Our target is the sporulation initiation factor Spo0A C-terminal domain-containing protein from Lachnospiraceae.

Target sequence: MENLSQLIHRLGINATYRGYHYLYRAVLLALSDEDYLLSITKKMYLDIAAYYGIPVSNVERNLRTVITICWERGNREFLTEIASYPLTFRPSAGEFIDILVAYCREHQISE

Starting minibinder: QQQQLDDDIDFIRELIEMFRRRYAREAGAEGEDEDEADEAEQNQAVLEDLEEQLEDLEERRRRA

The two are predicted to dock like this:
Amino acid sequence: MENLSQLIHRLGINATYRGYHYLYRAVLLALSDEDYLLSITKKMYLDIAAYYGIPVSNVERNLRTVITICWERGNREFLTEIASYPLTFRPSAGEFIDILVAYCREHQISE
Amino acid sequence: QQQQLDDDIDFIRELIEMFRRRYAREAGAEGEDEDEADEAEQNQAVLEDLEEQLEDLEERRRRA
């Protein structure tokens, strides 16, 4: 059974990127509390930033970077498959996280 | 480990080059299309993010 780390690696995002760890935690927070999905840019990013002791802008930038890595390495087919709808443009961080959370819930993926 | 950092650095450099070419092409087009203007702004933000990521990887490589 696939776990969250394996899912993120399949998207082409390896753990040497700081954004990997921020994405991993973002998905876990959203799986644990639905309120995060209602206000991703306010509550979630602030909580991740506090956890790592960094500015919230660093969280946002690093998330965009790993999403760009996923999008440009040709992993779009897998991302589109798990999204279950067409992706014409690189998704925002919020949309990317939302896609992963929905997929994890459907397939009971956890740590 | 050093090989993974070198591979990541090379890949990020390639992405930066690709986005620089894409951004230059969009700027030269100077379209009235709002979609093109929005994409150019997003590409510039992504380029800045990639440059920061490269700096971080290079710093870690120097320490290795």

Every structure we discuss is a model of binder and target together, and every binding outcome is a prediction from such models, not a measurement.

## Design 1: V46I

We begin in the binder's second helix, where V46 rests against the target's T68. The binder with V46I is predicted to roughly match the baseline, our starting design, so we keep valine. Isoleucine only grazes the target's T68 and R90, and its extra carbon appears to add nothing useful.

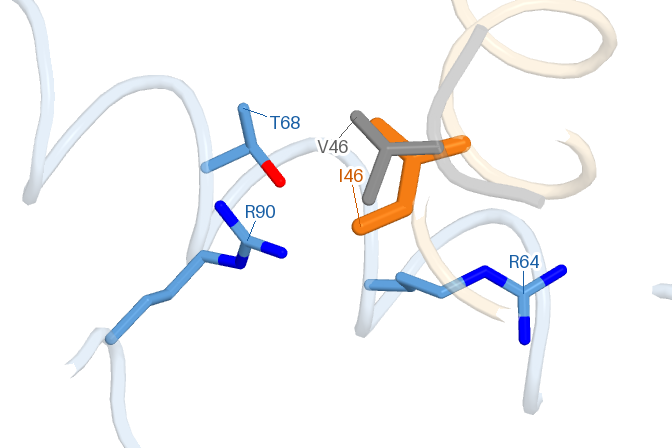
V46I beside target R64, T68 and R90, with the old side chain gray, the new one orange and target residues blue. The close-ups each come from a single predicted structure, whose polar contacts are dashed; the description keeps to bonds found in a majority of the models.

## Design 2: Q42K/D49F

In the same helix, Q42 brushes the target's R90, while D49 lies against target R61 and forms a salt bridge with R64. Following Q42K/D49F, the modeled complex is far less stable. No reliable binding position emerges. Removing an acid and adding a positive charge near arginines is a plausible cause, but we cannot divide the blame between the changes.

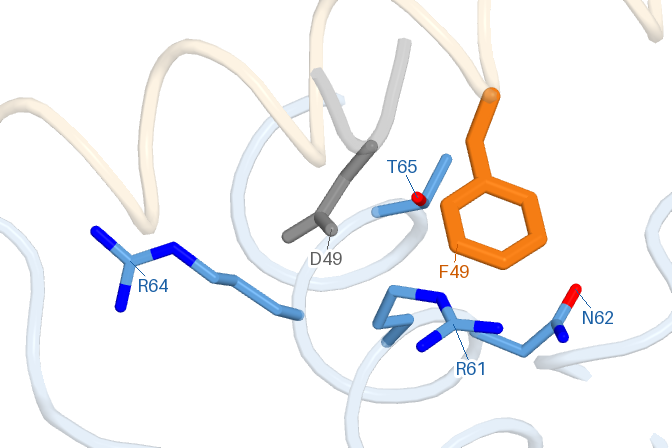
D49F with target R61, N62, R64 and T65.

## Design 3: F11I

Over in the first helix, F11 leans on the target's I69 and R73. Bearing F11I, the binder is predicted to bind more strongly, and this becomes our baseline. Isoleucine keeps only the R73 contact, but look at the rest of the helix: binder E14 gains a salt bridge to R73, L15 also reaches that arginine, and Q4 meets target N14. Removing the ring may let these neighbors settle against the target.

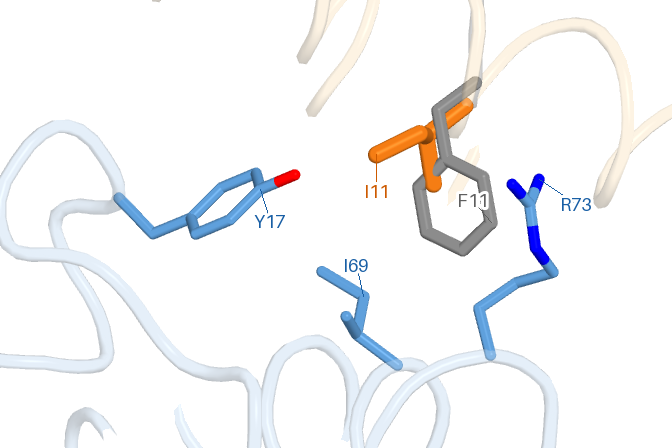
F11I with target Y17, I69 and R73.

## Design 4: E14L

Now take E14, the first-helix glutamate paired with the target's R73. Incorporating E14L is expected to reduce affinity sharply. The model finds no convincing placement, probably because leucine cannot replace the charge pairing.

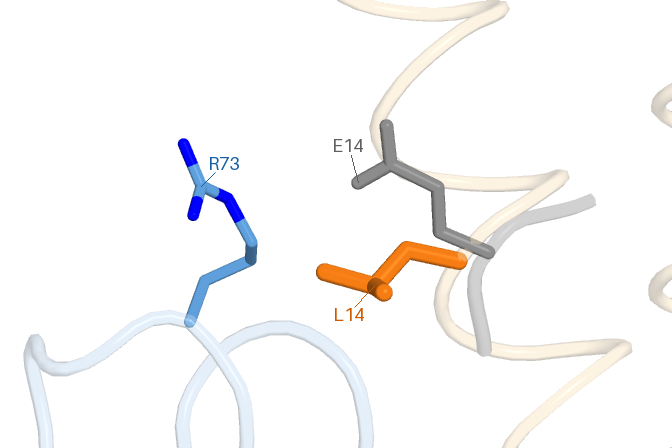
E14L with target R73.

## Design 5: D8Q

Earlier in that helix, D8 hydrogen-bonds to the target's loop residues N14, T16 and Y17, and also rests against Y17. The binder with D8Q is predicted to fall far short of the baseline. Its position on the target becomes uncertain. Glutamine can make hydrogen bonds too, but it is longer and neutral, and this loop seems to favor a compact carboxylate.

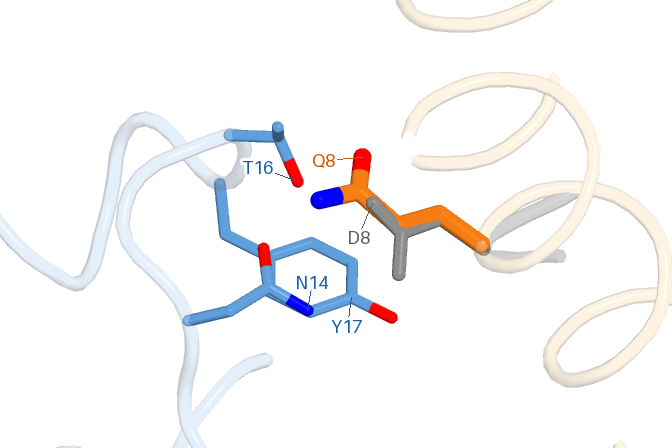
D8Q overlaid on the earlier pose, with target N14, T16 and Y17.

## Design 6: I11R/E48M

Here I11 touches the target's R73, while E48, in the second helix, has no lasting target contact. Following I11R/E48M, the modeled complex is about equally stable, and the baseline stays.

The binder does move, though. R11 lies against target N14 and Y17 and hydrogen-bonds to T16, while M48 remains unengaged. Binder D8 and I12 now touch T16, and L15 touches Y17, but D8 loses its hydrogen bonds to N14 and Y17. The gains and losses may simply cancel.

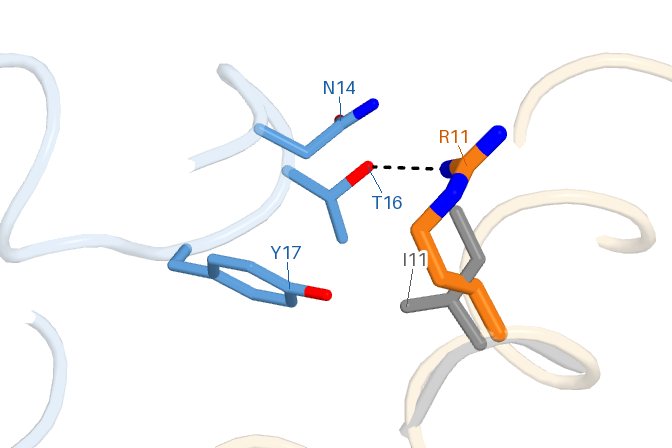
I11R with target N14, T16 and Y17, the old binder overlaid on the new pose.

## Design 7: D49N

In the baseline, the second helix's D49 forms salt bridges with both R61 and R64 of the target. Bearing D49N, the binder is predicted to bind less strongly. Asparagine hydrogen-bonds to target T65 instead, and the binder shifts, costing D8 its hydrogen bonds to N14 and Y17. Since the two side chains are nearly the same size, the missing charge is the likely explanation.

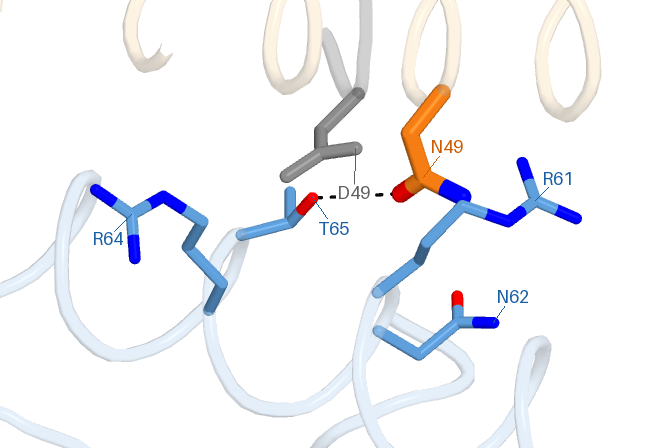
D49N with target R61, N62, R64 and T65.

## Design 8: V46Y

We return to V46 and its contact with the target's T68. Incorporating V46Y is expected to lower affinity greatly. No dependable arrangement is found. Isoleucine was tolerated here, so there may be room for a small branched side chain but not for an aromatic ring.

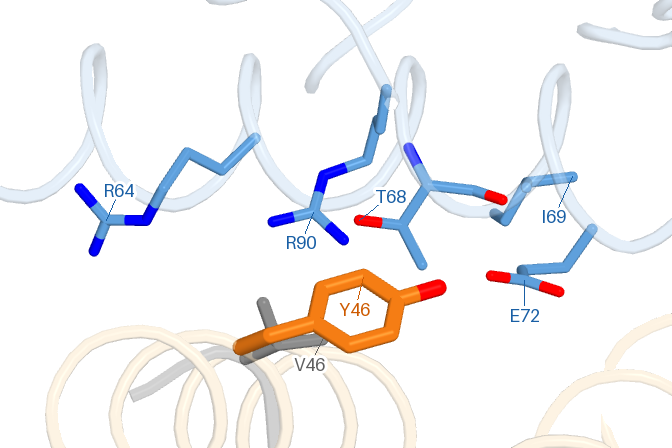
V46Y overlaid on the earlier pose, with target R64, T68, I69, E72 and R90.

## Design 9: L50N

One turn along, L50 makes only glancing contact with the target's T65. The binder with L50N is predicted to underperform the baseline by a wide margin. The model cannot place it with confidence, which so light a contact hardly explains. Perhaps leucine helps hold the binder's helices together, a job that suits polar asparagine poorly.

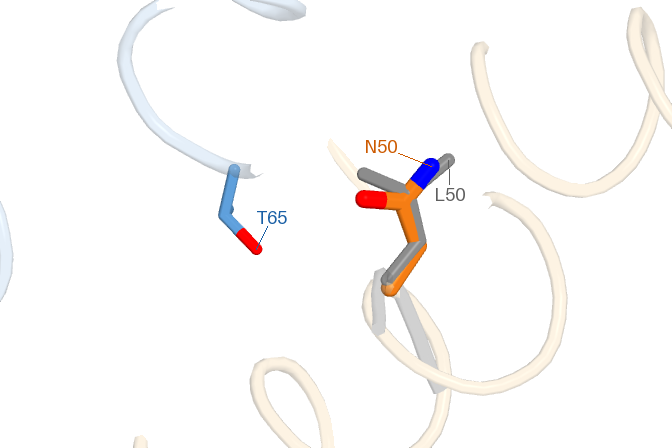
L50N overlaid on the earlier pose, with target T65.

## Design 10: L57K

Farther down the second helix, L57 skims the target's T16 and Y17. Following L57K, the modeled complex is less stable. Yet lysine hydrogen-bonds to T16 and lies against Y17, and binder A45 and D49 gain contacts with target R61 and T65, respectively. The cost may lie in the first helix, where Q4 loses target N14, I12 loses I69 and F19 loses E72. New contacts need not add up to a better interface.

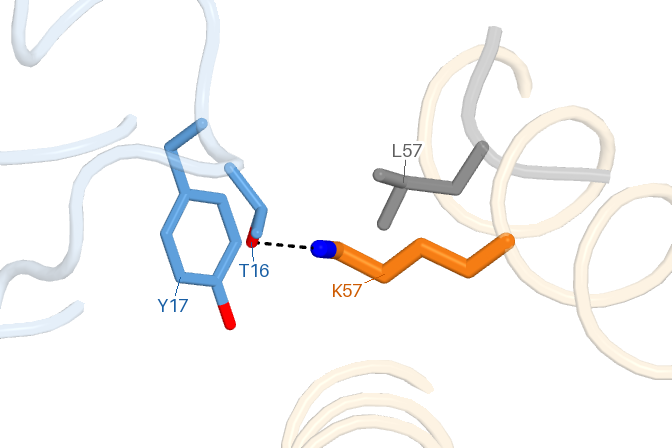
L57K with target T16 and Y17.

## Design 11: F19H

In the first helix, F19 spans the target's T68 and E72. Bearing F19H, the binder is predicted to hold the target less tightly. Histidine keeps E72 but loses T68, suggesting that a smaller, more polar ring covers this patch less well.

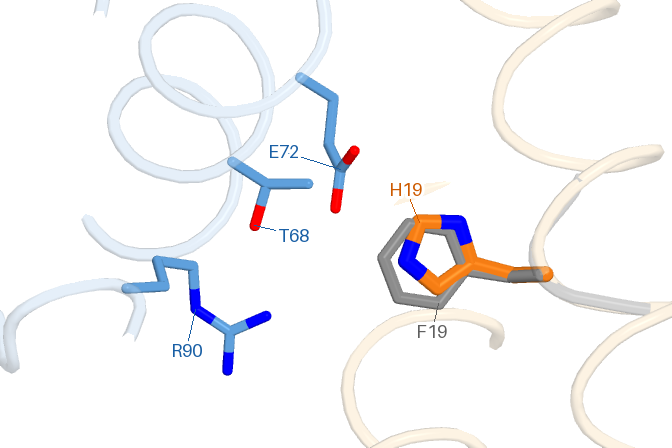
F19H with target T68, E72 and R90.

## Design 12: R22K

A turn later, R22 forms a salt bridge with the target's E72. Incorporating R22K is expected to reduce affinity. Lysine preserves the bridge, but the binder shifts. Despite new contacts elsewhere, D8 loses its hold on target Y17, and Q4 leaves N14. Charge alone seems insufficient, and arginine's reach and broad tip may help set the binder's position.

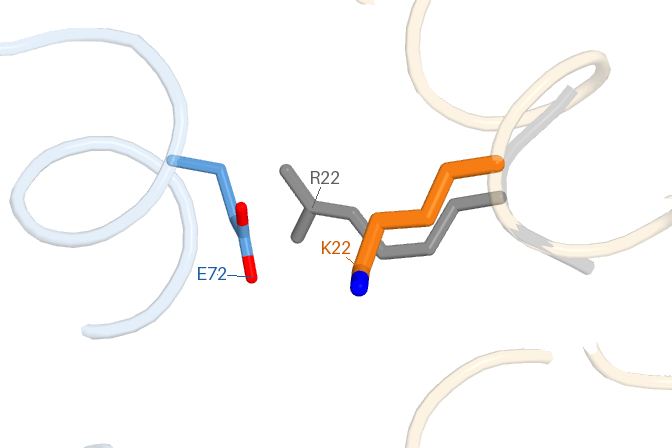
R22K with target E72, the old binder overlaid on the new pose.

## Design 13: I12V/Q53E

These changes involve both helices: I12 touches the target's Y17 and I69, and Q53 touches Y17 and T65. The binder with I12V/Q53E is predicted to outbind the baseline, and we carry both forward. V12 only brushes Y17. E53 keeps glutamine's contacts and adds a salt bridge to target R18 and a hydrogen bond to its backbone. That looks like the source of the gain, though this pair alone cannot establish it.

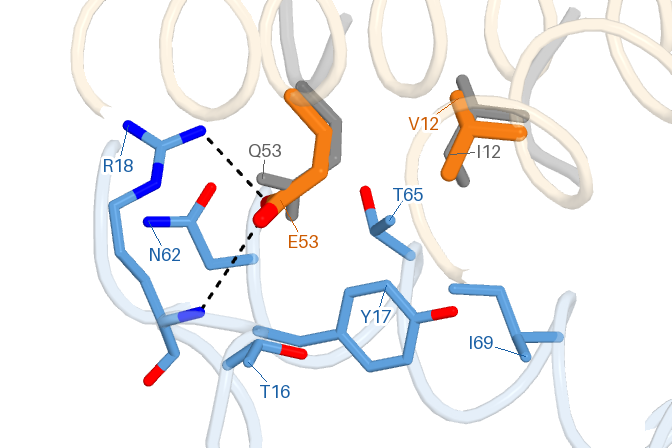
I12V/Q53E with target T16, Y17, R18, N62, T65 and I69.

## Design 14: R22Y

Back to R22 and its salt bridge with the target's E72. Following R22Y, the modeled complex is much less stable. No trustworthy binding mode appears. Tyrosine gives up both the charge and the shape of arginine, which may be why it fares worse than lysine did.

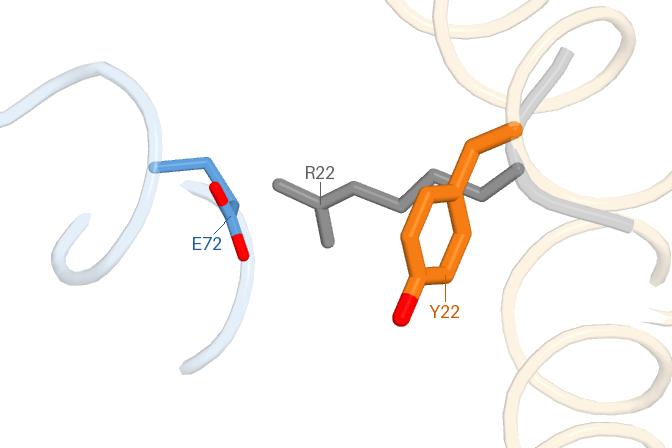
R22Y overlaid on the earlier pose, with target E72.

## Design 15: M18F

Nearby in the first helix, M18 also lies against the target's E72. Bearing M18F, the binder is predicted to bind far more weakly. The ring hardly reaches E72, and binder E52 loses contact with target R61. Flexible methionine may fit where a rigid ring cannot, although these modest contact changes do not fully explain so large a drop.

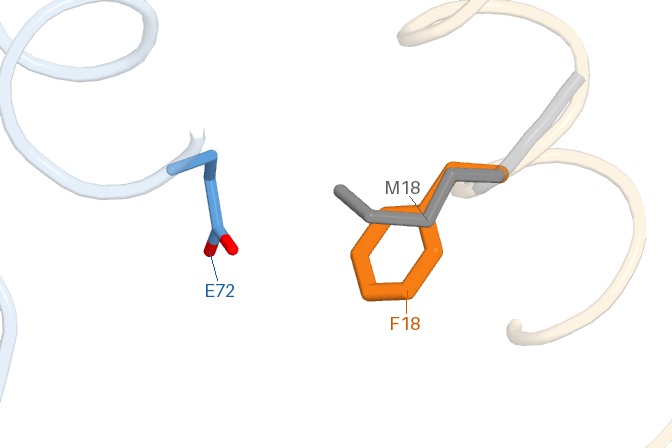
M18F with target E72.

## Design 16: E53Q

The second helix's E53 touches the target's Y17 and T65 and engages R18 through both side chain and backbone. Incorporating E53Q, with V12 left in place, is expected to reduce affinity. Glutamine keeps Y17 and T65 but loses both links to R18. This isolates a benefit from glutamate, most likely its charge, while the effect of I12V alone remains uncertain.

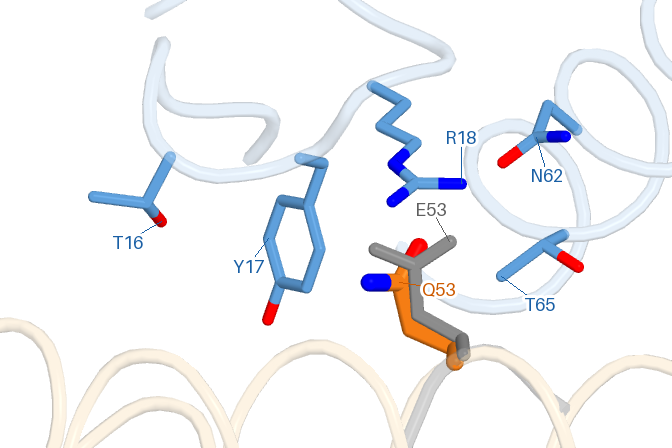
E53Q with target T16, Y17, R18, N62 and T65.

## Design 17: E14D/E53Q

Consider the binder's E14 and E53 together, salt-bridged to the target's R73 and R18, respectively. The binder with E14D/E53Q is predicted to underperform the baseline. The shorter D14 only grazes R73, and Q53 again lets go of R18, which now has the binder's positive R60 close by. Aspartate may lack the necessary reach, but E53Q was already unfavorable alone, so we cannot assign E14D a cost.

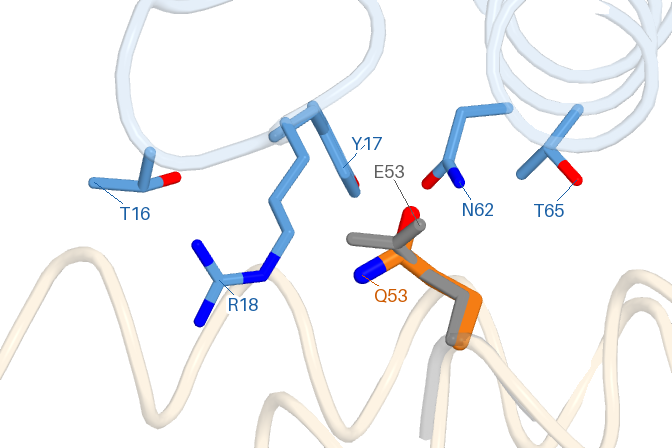
E53Q with target T16, Y17, R18, N62 and T65.

## Design 18: N43F

N43 sits in the second helix and has no consistent contact with the target. Following N43F, the modeled complex is more stable, giving us a new baseline. Phenylalanine makes no steady target contact either, so the interface does not explain the gain. It might stabilize the binder's own fold, but that is conjecture.

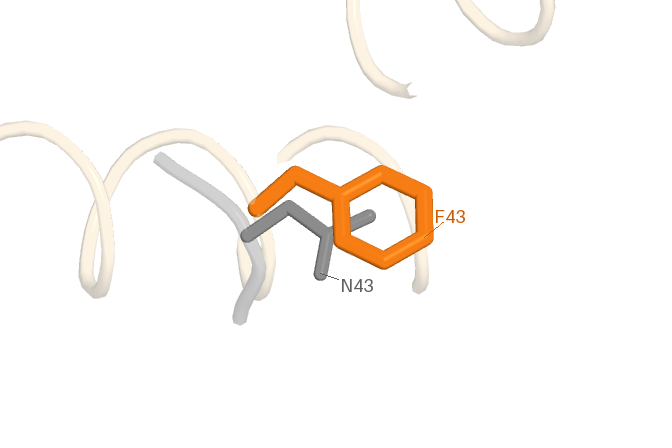
N43F, with no target residue near enough to be drawn.

## Design 19: M18F

With F43 in place, we revisit M18, still resting against the target's E72. Bearing M18F, this binder is predicted to bind much less strongly, so methionine stays. This time the ring contacts both E72 and R73, but the binder shifts. Its I11 and L15 reach target Y17, while D8 loses its hydrogen bonds to N14 and Y17. Accommodating the ring seems to disturb the whole first helix.

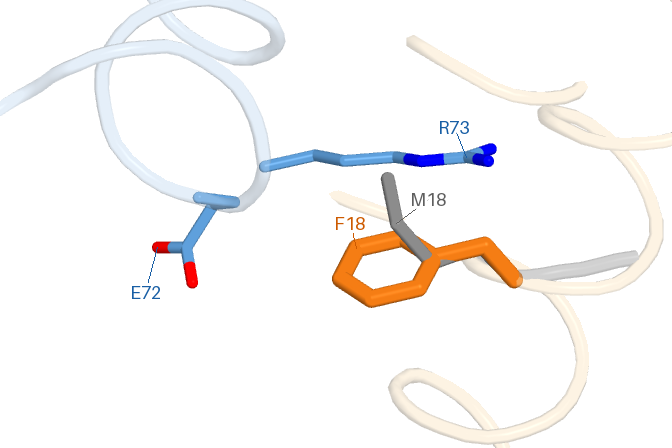
M18F with target E72 and R73, the old binder overlaid on the new pose.

## What the predictions favor

Our best binder is design 18, which carries F11I/I12V/N43F/Q53E. It is predicted to bind far better than the start, and its interface is modeled with confidence.

Final sequence: QQQQLDDDIDIVRELIEMFRRRYAREAGAEGEDEDEADEAEQFQAVLEDLEEELEDLEERRRRA

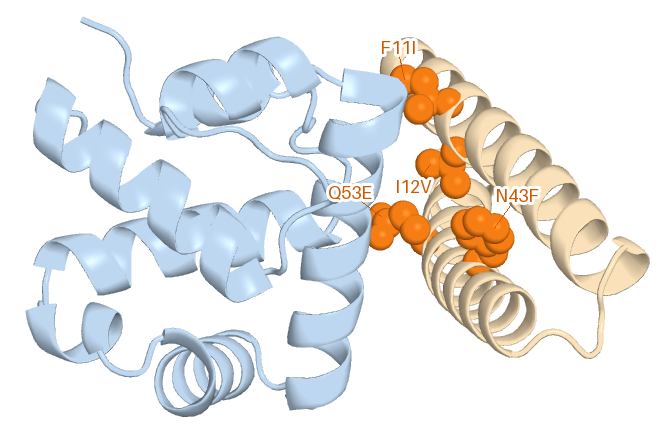
The whole final complex, with the target pale blue, the binder pale orange and side chains that differ from the start as orange spheres.

So what does this target want? Above all, the predictions favor acids facing its arginines: binder E14 opposite R73, D49 opposite R61 and R64, and E53 opposite R18. Binder E52 and D56 also pair with R18, though neither was varied. Binder D8 supplies a short carboxylate for the target's N14, T16 and Y17 loop.

Around the target's T68 and E72, the models prefer arginine at binder position 22, flexible methionine at 18 and phenylalanine at 19, with valine or isoleucine at 46. Isoleucine does better than phenylalanine at 11. Leucine is favored at 50 and 57, and phenylalanine at 43, though the contacts explain neither 43 nor 50.

The predictions argue against neutralizing the acids at 8, 14, 49 and 53, placing aromatic rings at 18, 22 or 46, and using lysine at 22 or 57. They also counsel caution about any new local contact that comes at the price of D8's hold on the target loop.